# Side-chain changes in a minibinder against an Acinetobacter bereziniae resolvase

The target was a resolvase from Acinetobacter bereziniae, possibly a single domain of the protein. Its site combined aromatic and aliphatic side chains with nearby acidic residues.

Target sequence: MRAYAYFRTEEVSKEDFNYADYLKKYGYEIPKNRFIFEQVKVGTPLNFRQNLIILINYTLESGDLLIIDGIDSLGSDFKEIYSIVSVIFKKGIRLVCLEFSKKEIKGDIAKYIKFATL

Starting 65-residue minibinder: MTLEEHIEDLSPSIAAAVRRMIAEGKTAREIREYLKRVAKENGRKGIPLPHKLVLRRLKREEAAQ

This is the structural model for those sequences.
């Protein structure tokens, strides 16, 4: 199983926190080249999040795991987040959102996202 | 994950401070300002991930009240 992590940040492209050690504590071993950072503000529309678009559309394959810190990493509003999560699930990509759980999200995610973005 | 589970991910001194601030009725915004100051005093470029996860959960619990 391949795993990628995607973190949106407003700081310079590299933070001093050891994400790899943190995720390894929860059973996720991710090589350094699979940590994808995007330096954009929280309100940035999805179409300007180029690293995310490349990751979802071209890099991730069915059965791959994507780890994000919070649901707002996937878009600026409910509509954008819902569209991206729909693509993720249609492609068979597995999702962990650390603000919700250290475990993979399963089931009807649409209701989950709706409550998370209100 | 519960708020307590996120707090358990912090260093003991930070966890104790956050728990005290919650008991005092501090808001998520006030606790964020504290964690920003701690990060700056420690020479960090930003709030580390475990602290951000606590803040996200606190903000959600405030919105649910």
């Amino acid at each position: 199983m391949r795993a990628y992590a995607y973190f949106r940040t407003e700081e310079v492209s590299k933070e001093d926190f050891n994400y790899a050690d943190y995720l390894k504590k929860y059973g996720y071993e991710i090589p350094k080249n699979r940590f994808i950072f995007e330096q954009v503000k929280v309100g940035t529309p999805l179409n300007f999040r180029q690293n995310l678009i490349i990751l979802i559309n071209y890099t991730l394959e069915s059965g791959d795991l994507l780890i994000i810190d919070g649901i707002d990493s996937l878009g600026s509003d409910f509509k954008e987040i819902y569209s991206i999560v729909s693509v993720i699930f249609k492609k068979g990509i597995r999702l962990v959102c650390l603000e919700f759980s250290k475990k993979e999200i399963k089931g009807d995610i649409a209701k989950y996202i709706k409550f998370a973005t209100l | 994950m519960t708020l307590e589970e996120h707090i358990e991910d912090l260093s003991p001194s930070i966890a104790a401070a956050v728990r005290r601030m919650i008991a005092e009725g501090k808001t998520a915004r006030e606790i964020r300002e504290y964690l920003k100051r701690v990060a700056k005093e420690n020479g960090r470029k930003g709030i580390p991930l475990p602290h951000k996860l606590v803040l996200r959960r606190l903000k959600r619990e405030e919105a649910a009240q």

All structures and binding effects described here were predicted by computation, and none was measured.

In the starting design, binder L49, P50 and L53 of helix 4 lay against a surface formed by target F17, Y19, Y22, L98 and E99. On the same helix, K52 paired with target E15, R56 with target D69 and D72, and R60 with target E99. Binder D9 of helix 1 hydrogen-bonded to target Y22 and Y26. Each mutant was made from the best binder so far, called the incumbent, and compared with it.

1. With L49I and K52R in helix 4, the binder was predicted to end up binding far worse. L49 had rested against target F17, Y19 and Y22, and K52 had formed a salt bridge with target E15. The mutant could not be placed reliably on the target, so no new contacts explained the loss. The starting design remained the incumbent.

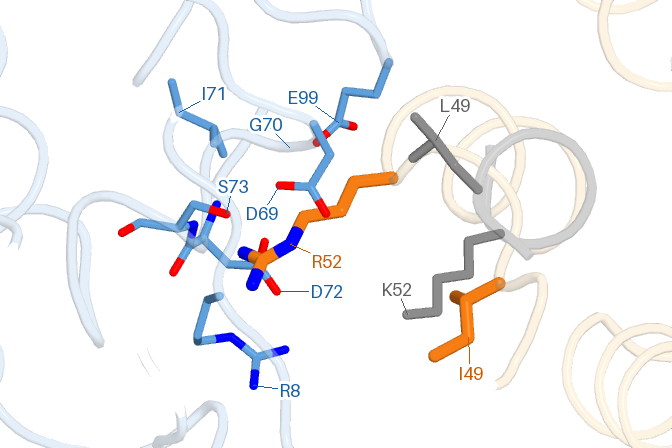
L49I and K52R laid onto the earlier pose near target R8, D69, D72 and E99, with old side chains gray, new ones orange and target residues blue. The close-ups each come from a single predicted structure, whose polar contacts are dashed; only those that persist from model to model count as bonds in the text.

2. R44H, P50A and K52R likely favored complex formation, as modelled. Loop residue 44 exchanged a salt bridge with target D16 for contact with target N18, while A50 kept target Y22 but lost F17. Residue 52 left target E15 to pair with D69 and hydrogen-bond to the target R8 backbone, despite the nearby like charge. Arginine's broad, donor-rich tip may have suited this spot, but no change was isolated. All three were carried forward.

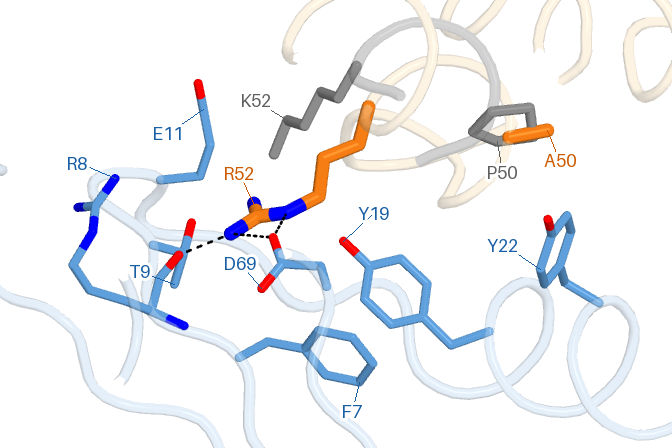
K52R and P50A beside target F7, R8, Y19, Y22 and D69.

3. L53I and R57G in helix 4 were a predicted loss for binding. I53 kept target Y22 and L98 but lost D69, and G57 gave up a marginal contact with target F115. Salt bridges from binder R56 to target E99 and binder R60 to target D72 also disappeared. A β-branched residue and a flexible glycine may together have unsettled the helix.

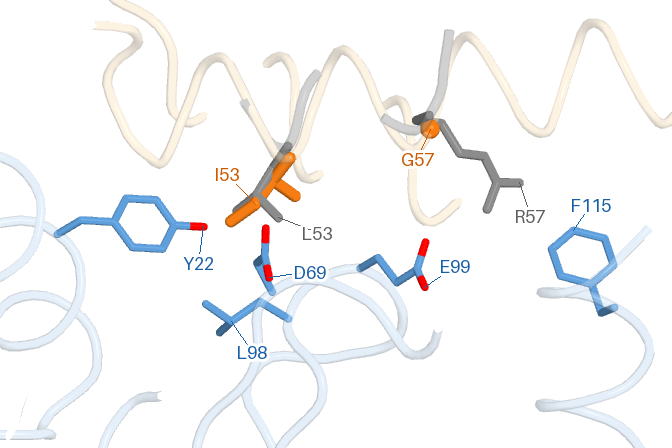
L53I and R57G with target Y22, D69, L98 and F115.

4. D9E and I47N weakened computed binding to the target. The longer E9 kept the hydrogen bonds to target Y22 and Y26 and the salt bridge to K102, but lost the bridge to target K25. Loop residue 47, formerly grazing target E11 and Y19, now lay against F17. Binder L49 lost target F7 and L23, suggesting a poorer seat for helix 4.

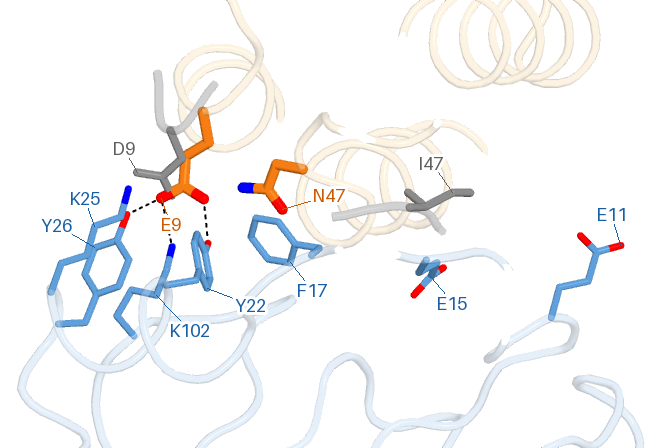
D9E and I47N near target F17, Y22, K25, Y26 and K102.

5. As for L53R and R56M, the binder ended up binding far worse in the prediction, with no dependable pose. L53 had contacted target Y22, D69 and L98, and R56 had paired with target D69, D72 and E99. Placing a charge on a largely nonpolar patch while removing one beside the acids was a plausible cause.

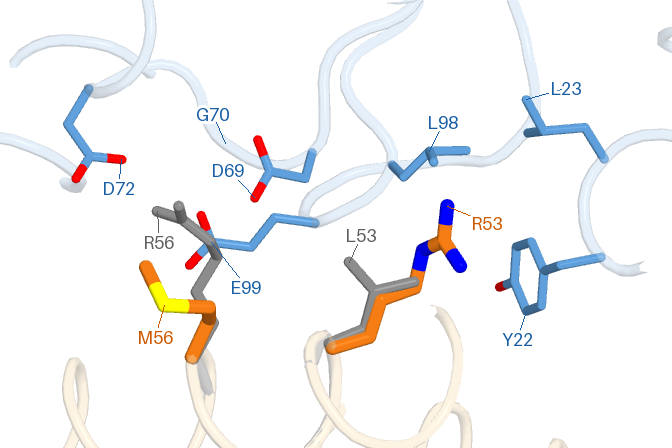
L53R and R56M laid onto the earlier pose near target Y22, D69, D72, L98 and E99.

6. R52K and R60N were predicted to disfavor complex formation. K52 preserved the links to target D69 and the R8 backbone. R60 had bridged to target D72 and E99 and reached F115 and A116, whereas the short, neutral N60 only hydrogen-bonded to E99. The contacts pointed to position 60, although the changes were not separated.

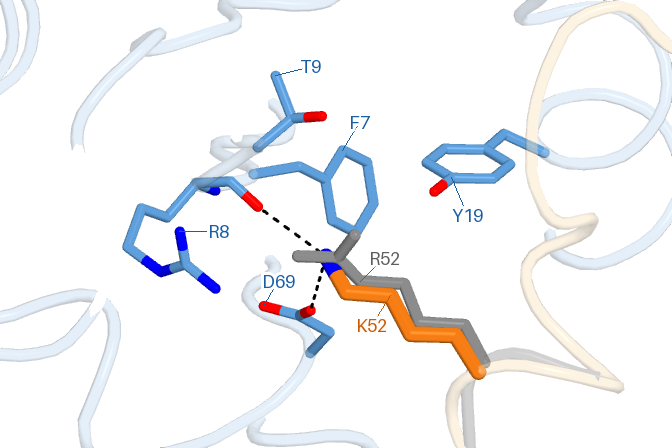
R52K beside target F7, R8, Y19 and D69.

7. I47K and P48Y, in the loop before helix 4, were a loss for modelled binding. Both original residues had only skimmed the target. K47 now paired with target E11 and lay against F17, and Y48 met target N18. These added contacts did not explain the result.

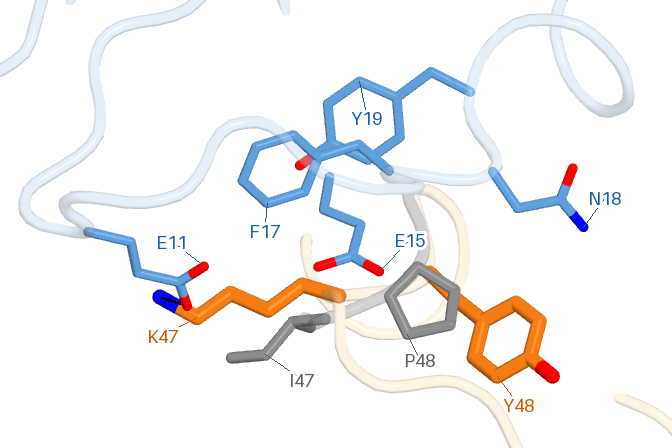
I47K and P48Y with target E11, F17 and N18.

8. L49E and A50F greatly weakened predicted binding, and no trustworthy complex emerged. L49 had nestled among target F7, Y19, Y22, L23 and L98, where burying a carboxylate would probably be costly. A50 had sat against target Y22, perhaps with too little room for a phenyl ring.

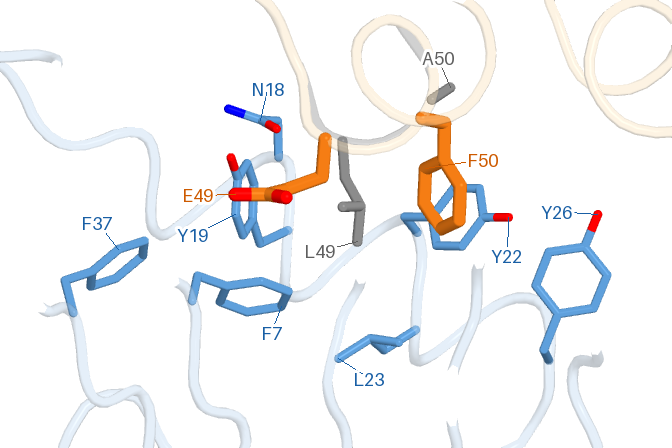
L49E and A50F laid onto the earlier pose near target F7, Y19, Y22 and L23.

9. With the loop changes G46H and P48K, the binder was expected to bind far worse. G46 had scarcely reached the target, while H46 hydrogen-bonded to target E11 and the S13 backbone. K48 found no lasting partner. Binder L49 lost target L23, and binder R52 lost its bond to the target R8 backbone, so the new loop contacts may have come at the expense of helix 4.

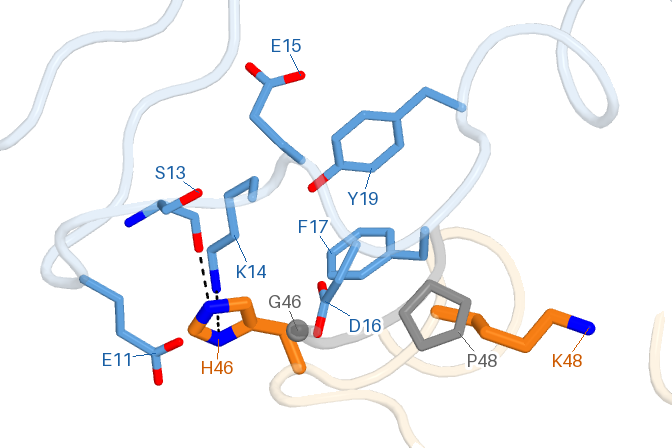
G46H and P48K near target E11, S13, E15 and F17.

10. P48D and L49M likely disfavored complex formation, according to the computation. D48 lost the proline's faint contacts with target N18 and Y19. M49 stayed in the hydrophobic pocket but traded target L23 for D69. The flexible methionine may have fitted less snugly, though the aspartate could also have contributed.

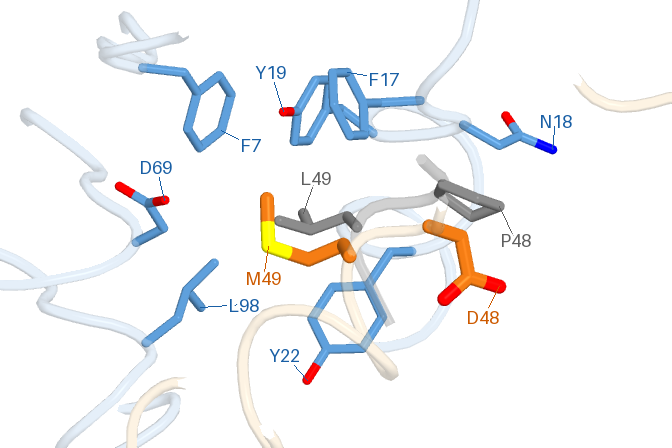
P48D and L49M with target F7, N18, Y19, Y22, D69 and L98.

11. D9F and L49H were a large predicted loss for binding, and the binder shifted on the target. F9 lay against target F17, D21, Y22 and K25 without the aspartate's hydrogen bonds or salt bridges. H49 left target F7, Y22, L23 and L98 and hydrogen-bonded to D69, while binder M1 lost its backbone bond to target F100. A polar anchor and a nonpolar one appeared to have been disrupted together.

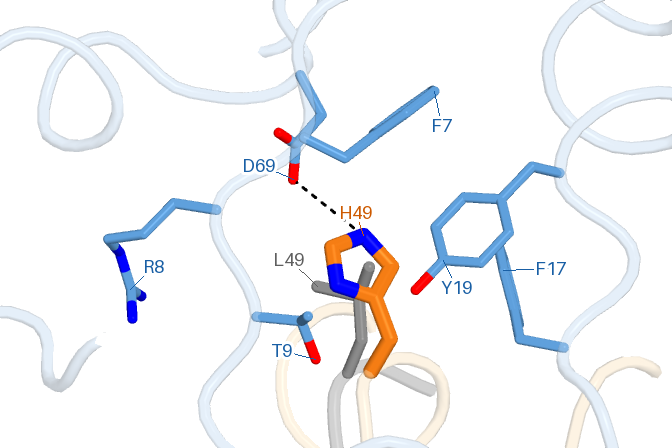
L49H near target F7, F17, Y19 and D69, with the old binder laid onto the new pose.

12. I47V and R60T weakened binding to the target in the model. V47 remained as peripheral as the isoleucine. T60 only brushed target E99, giving up the arginine's salt bridges and its bond to the target A116 backbone. As in mutant 6, this suggested that position 60 benefited from length and positive charge.

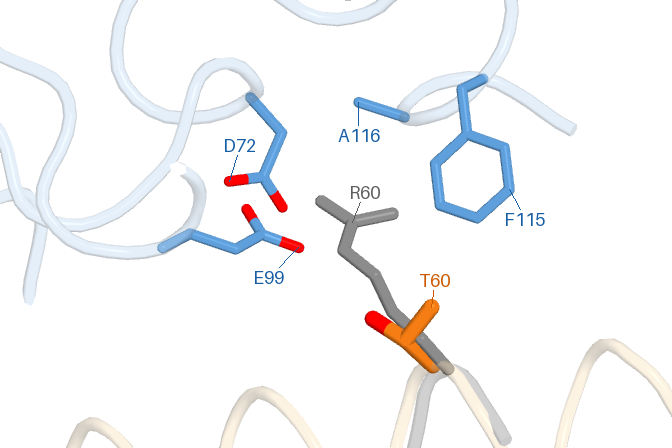
R60T beside target D72, E99, F115 and A116.

13. As for H6V and P48T, the binder ended up with better predicted binding. In helix 1, V6 gave up the histidine's hydrogen bond to the target E99 backbone, which the backbone of binder M1 now engaged. T48 settled against target N18, which proline had hardly reached, and binder H44 gained a hydrogen bond to target D16. A better-seated loop or N-terminus may have been responsible. Both changes entered the incumbent.

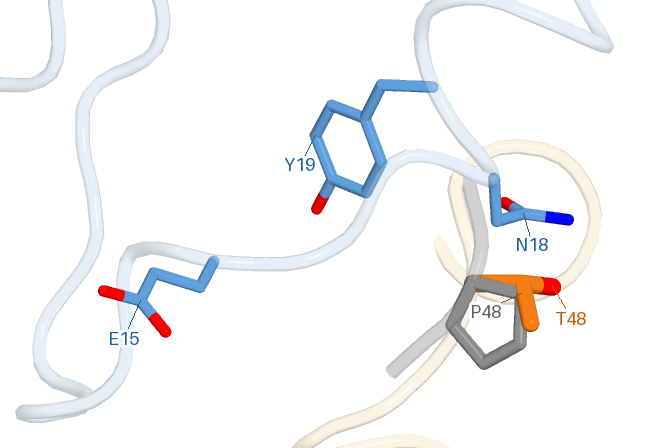
P48T with target E15, N18 and Y19.

14. L49F and L53Q were computed to disfavor complex formation strongly, leaving the binder's placement uncertain. L49 had filled the pocket by target F7 and Y19, and L53 had covered target Y22 and L98. Phenylalanine may have been too bulky for the first spot, or glutamine too polar for the second.

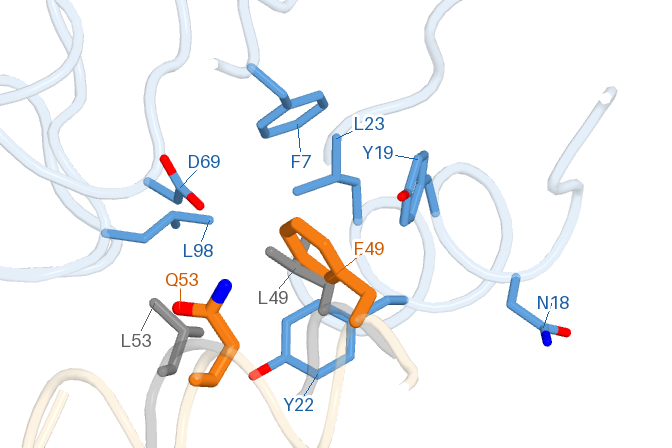
L49F and L53Q near target F7, Y19, Y22, L23 and L98.

15. K45Y, R52L and R56N were a large loss for predicted binding, and gave no reliable pose. Loop residue K45 had been at the fringe of the interface, but R52 had paired with target D69, and R56 with target D69, D72 and E99. Removing both arginines may have left these acids poorly matched.

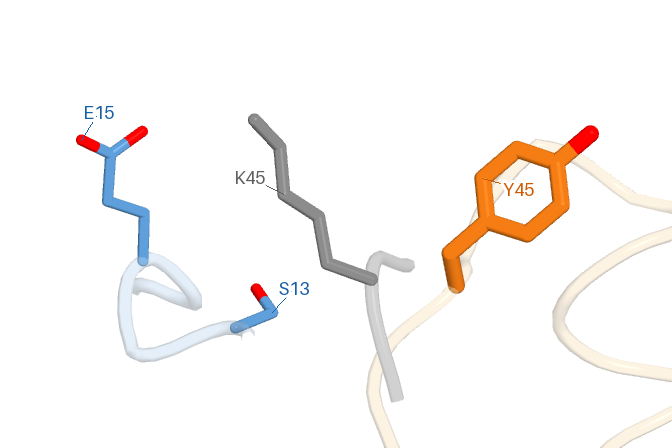
K45Y laid onto the earlier pose near target S13 and E15.

16. S13E, L49M and R52L sharply weakened modelled binding. Binder residue 13, in helix 2, had no stable target contact in either form. M49 again traded target L23 for D69. L52 touched target D69 but could neither pair with its charge nor hydrogen-bond to the target R8 backbone, which plausibly added to the loss.

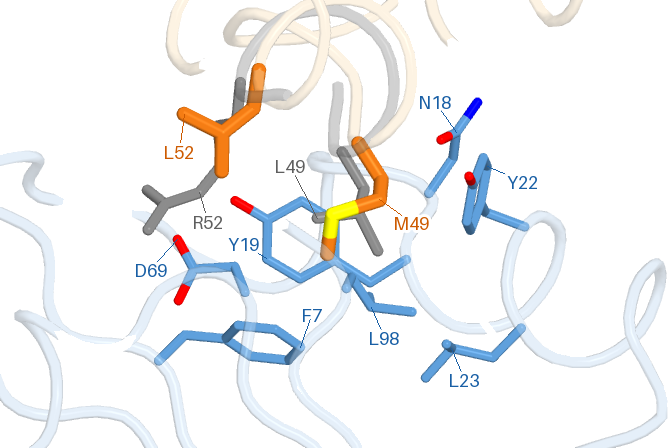
L49M and R52L with target F7, Y19, Y22, L23 and D69.

17. With L49I and R56I, the binder was predicted to end up binding better, and both changes were kept. I49 retained target F7, Y19, Y22 and L23 but lost N18 and L98. I56 lay against target D69 and E99 without the arginine's salt bridges. New contacts may have compensated: binder K36 paired with target E11, the binder I47 backbone bonded to target Y19, and binder R52 met target F7. L49I had also been part of mutant 1, so its effect may have depended on its neighbors.

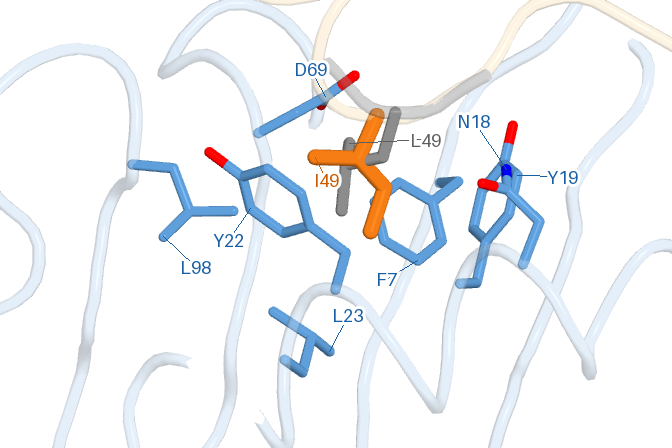
L49I among target F7, Y19, Y22, L23 and L98.

18. E8D and S11K likely disfavored complex formation by a wide margin, as computed. Neither position, in helix 1 and the following loop, held a stable target contact before or after, so direct contacts offered no explanation. The effect may have been indirect, since binder I47 lost its bond to target Y19, binder I49 lost target L23, and binder R52 lost target F7. The incumbent was retained.

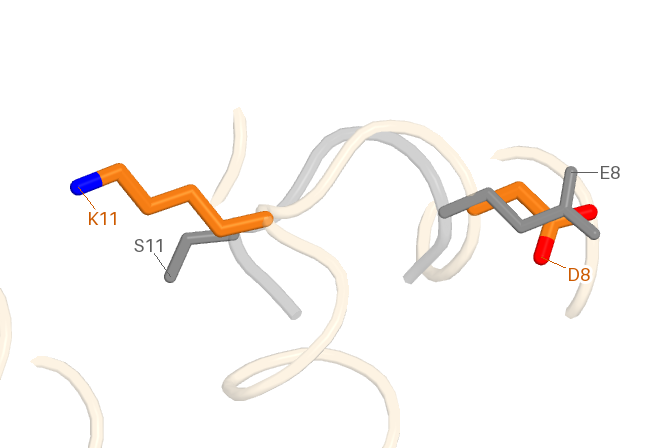
E8D and S11K, with no target residue close enough to be drawn.

The best design overall was mutant 17, which carried H6V, R44H, P48T, L49I, P50A, K52R and R56I. It was predicted to bind far better than the starting design, and its interface was modelled with confidence.

Final sequence: MTLEEVIEDLSPSIAAAVRRMIAEGKTAREIREYLKRVAKENGHKGITIAHRLVLIRLKREEAAQ

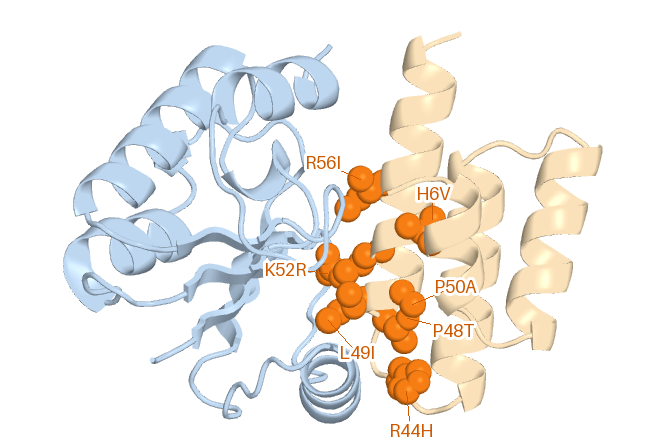
The whole final complex, with the target pale blue, the binder pale orange and the side chains that differ from the start as orange spheres.

The predictions favored a binder whose helix 4 supplied a nonpolar center with positive charges alongside it. Position 49 suited a branched aliphatic residue, leucine or isoleucine depending on context, against target F7, Y19, Y22 and L23. The best design paired it with a small alanine at 50 and a leucine at 53 against target L98. Arginine was favored at 52, reaching target D69 and the R8 backbone, and at 60, reaching target E99 and the A116 backbone. Position 56 did not require a charge, since isoleucine served there alongside I49. Outside this helix, binder D9 held target Y22, Y26, K25 and K102, and the binder M1 backbone bonded to target E99 and F100.

The predictions went against mutants with polar, aromatic or methionine side chains at 49, replacements for binder D9 or L53, leucine at 52, or short neutral residues at 60. Extra contacts from binder loop positions 46 to 48 did not reliably help, and changes away from the interface were not necessarily harmless. Because every mutant combined changes, these preferences remained inferences about the individual positions.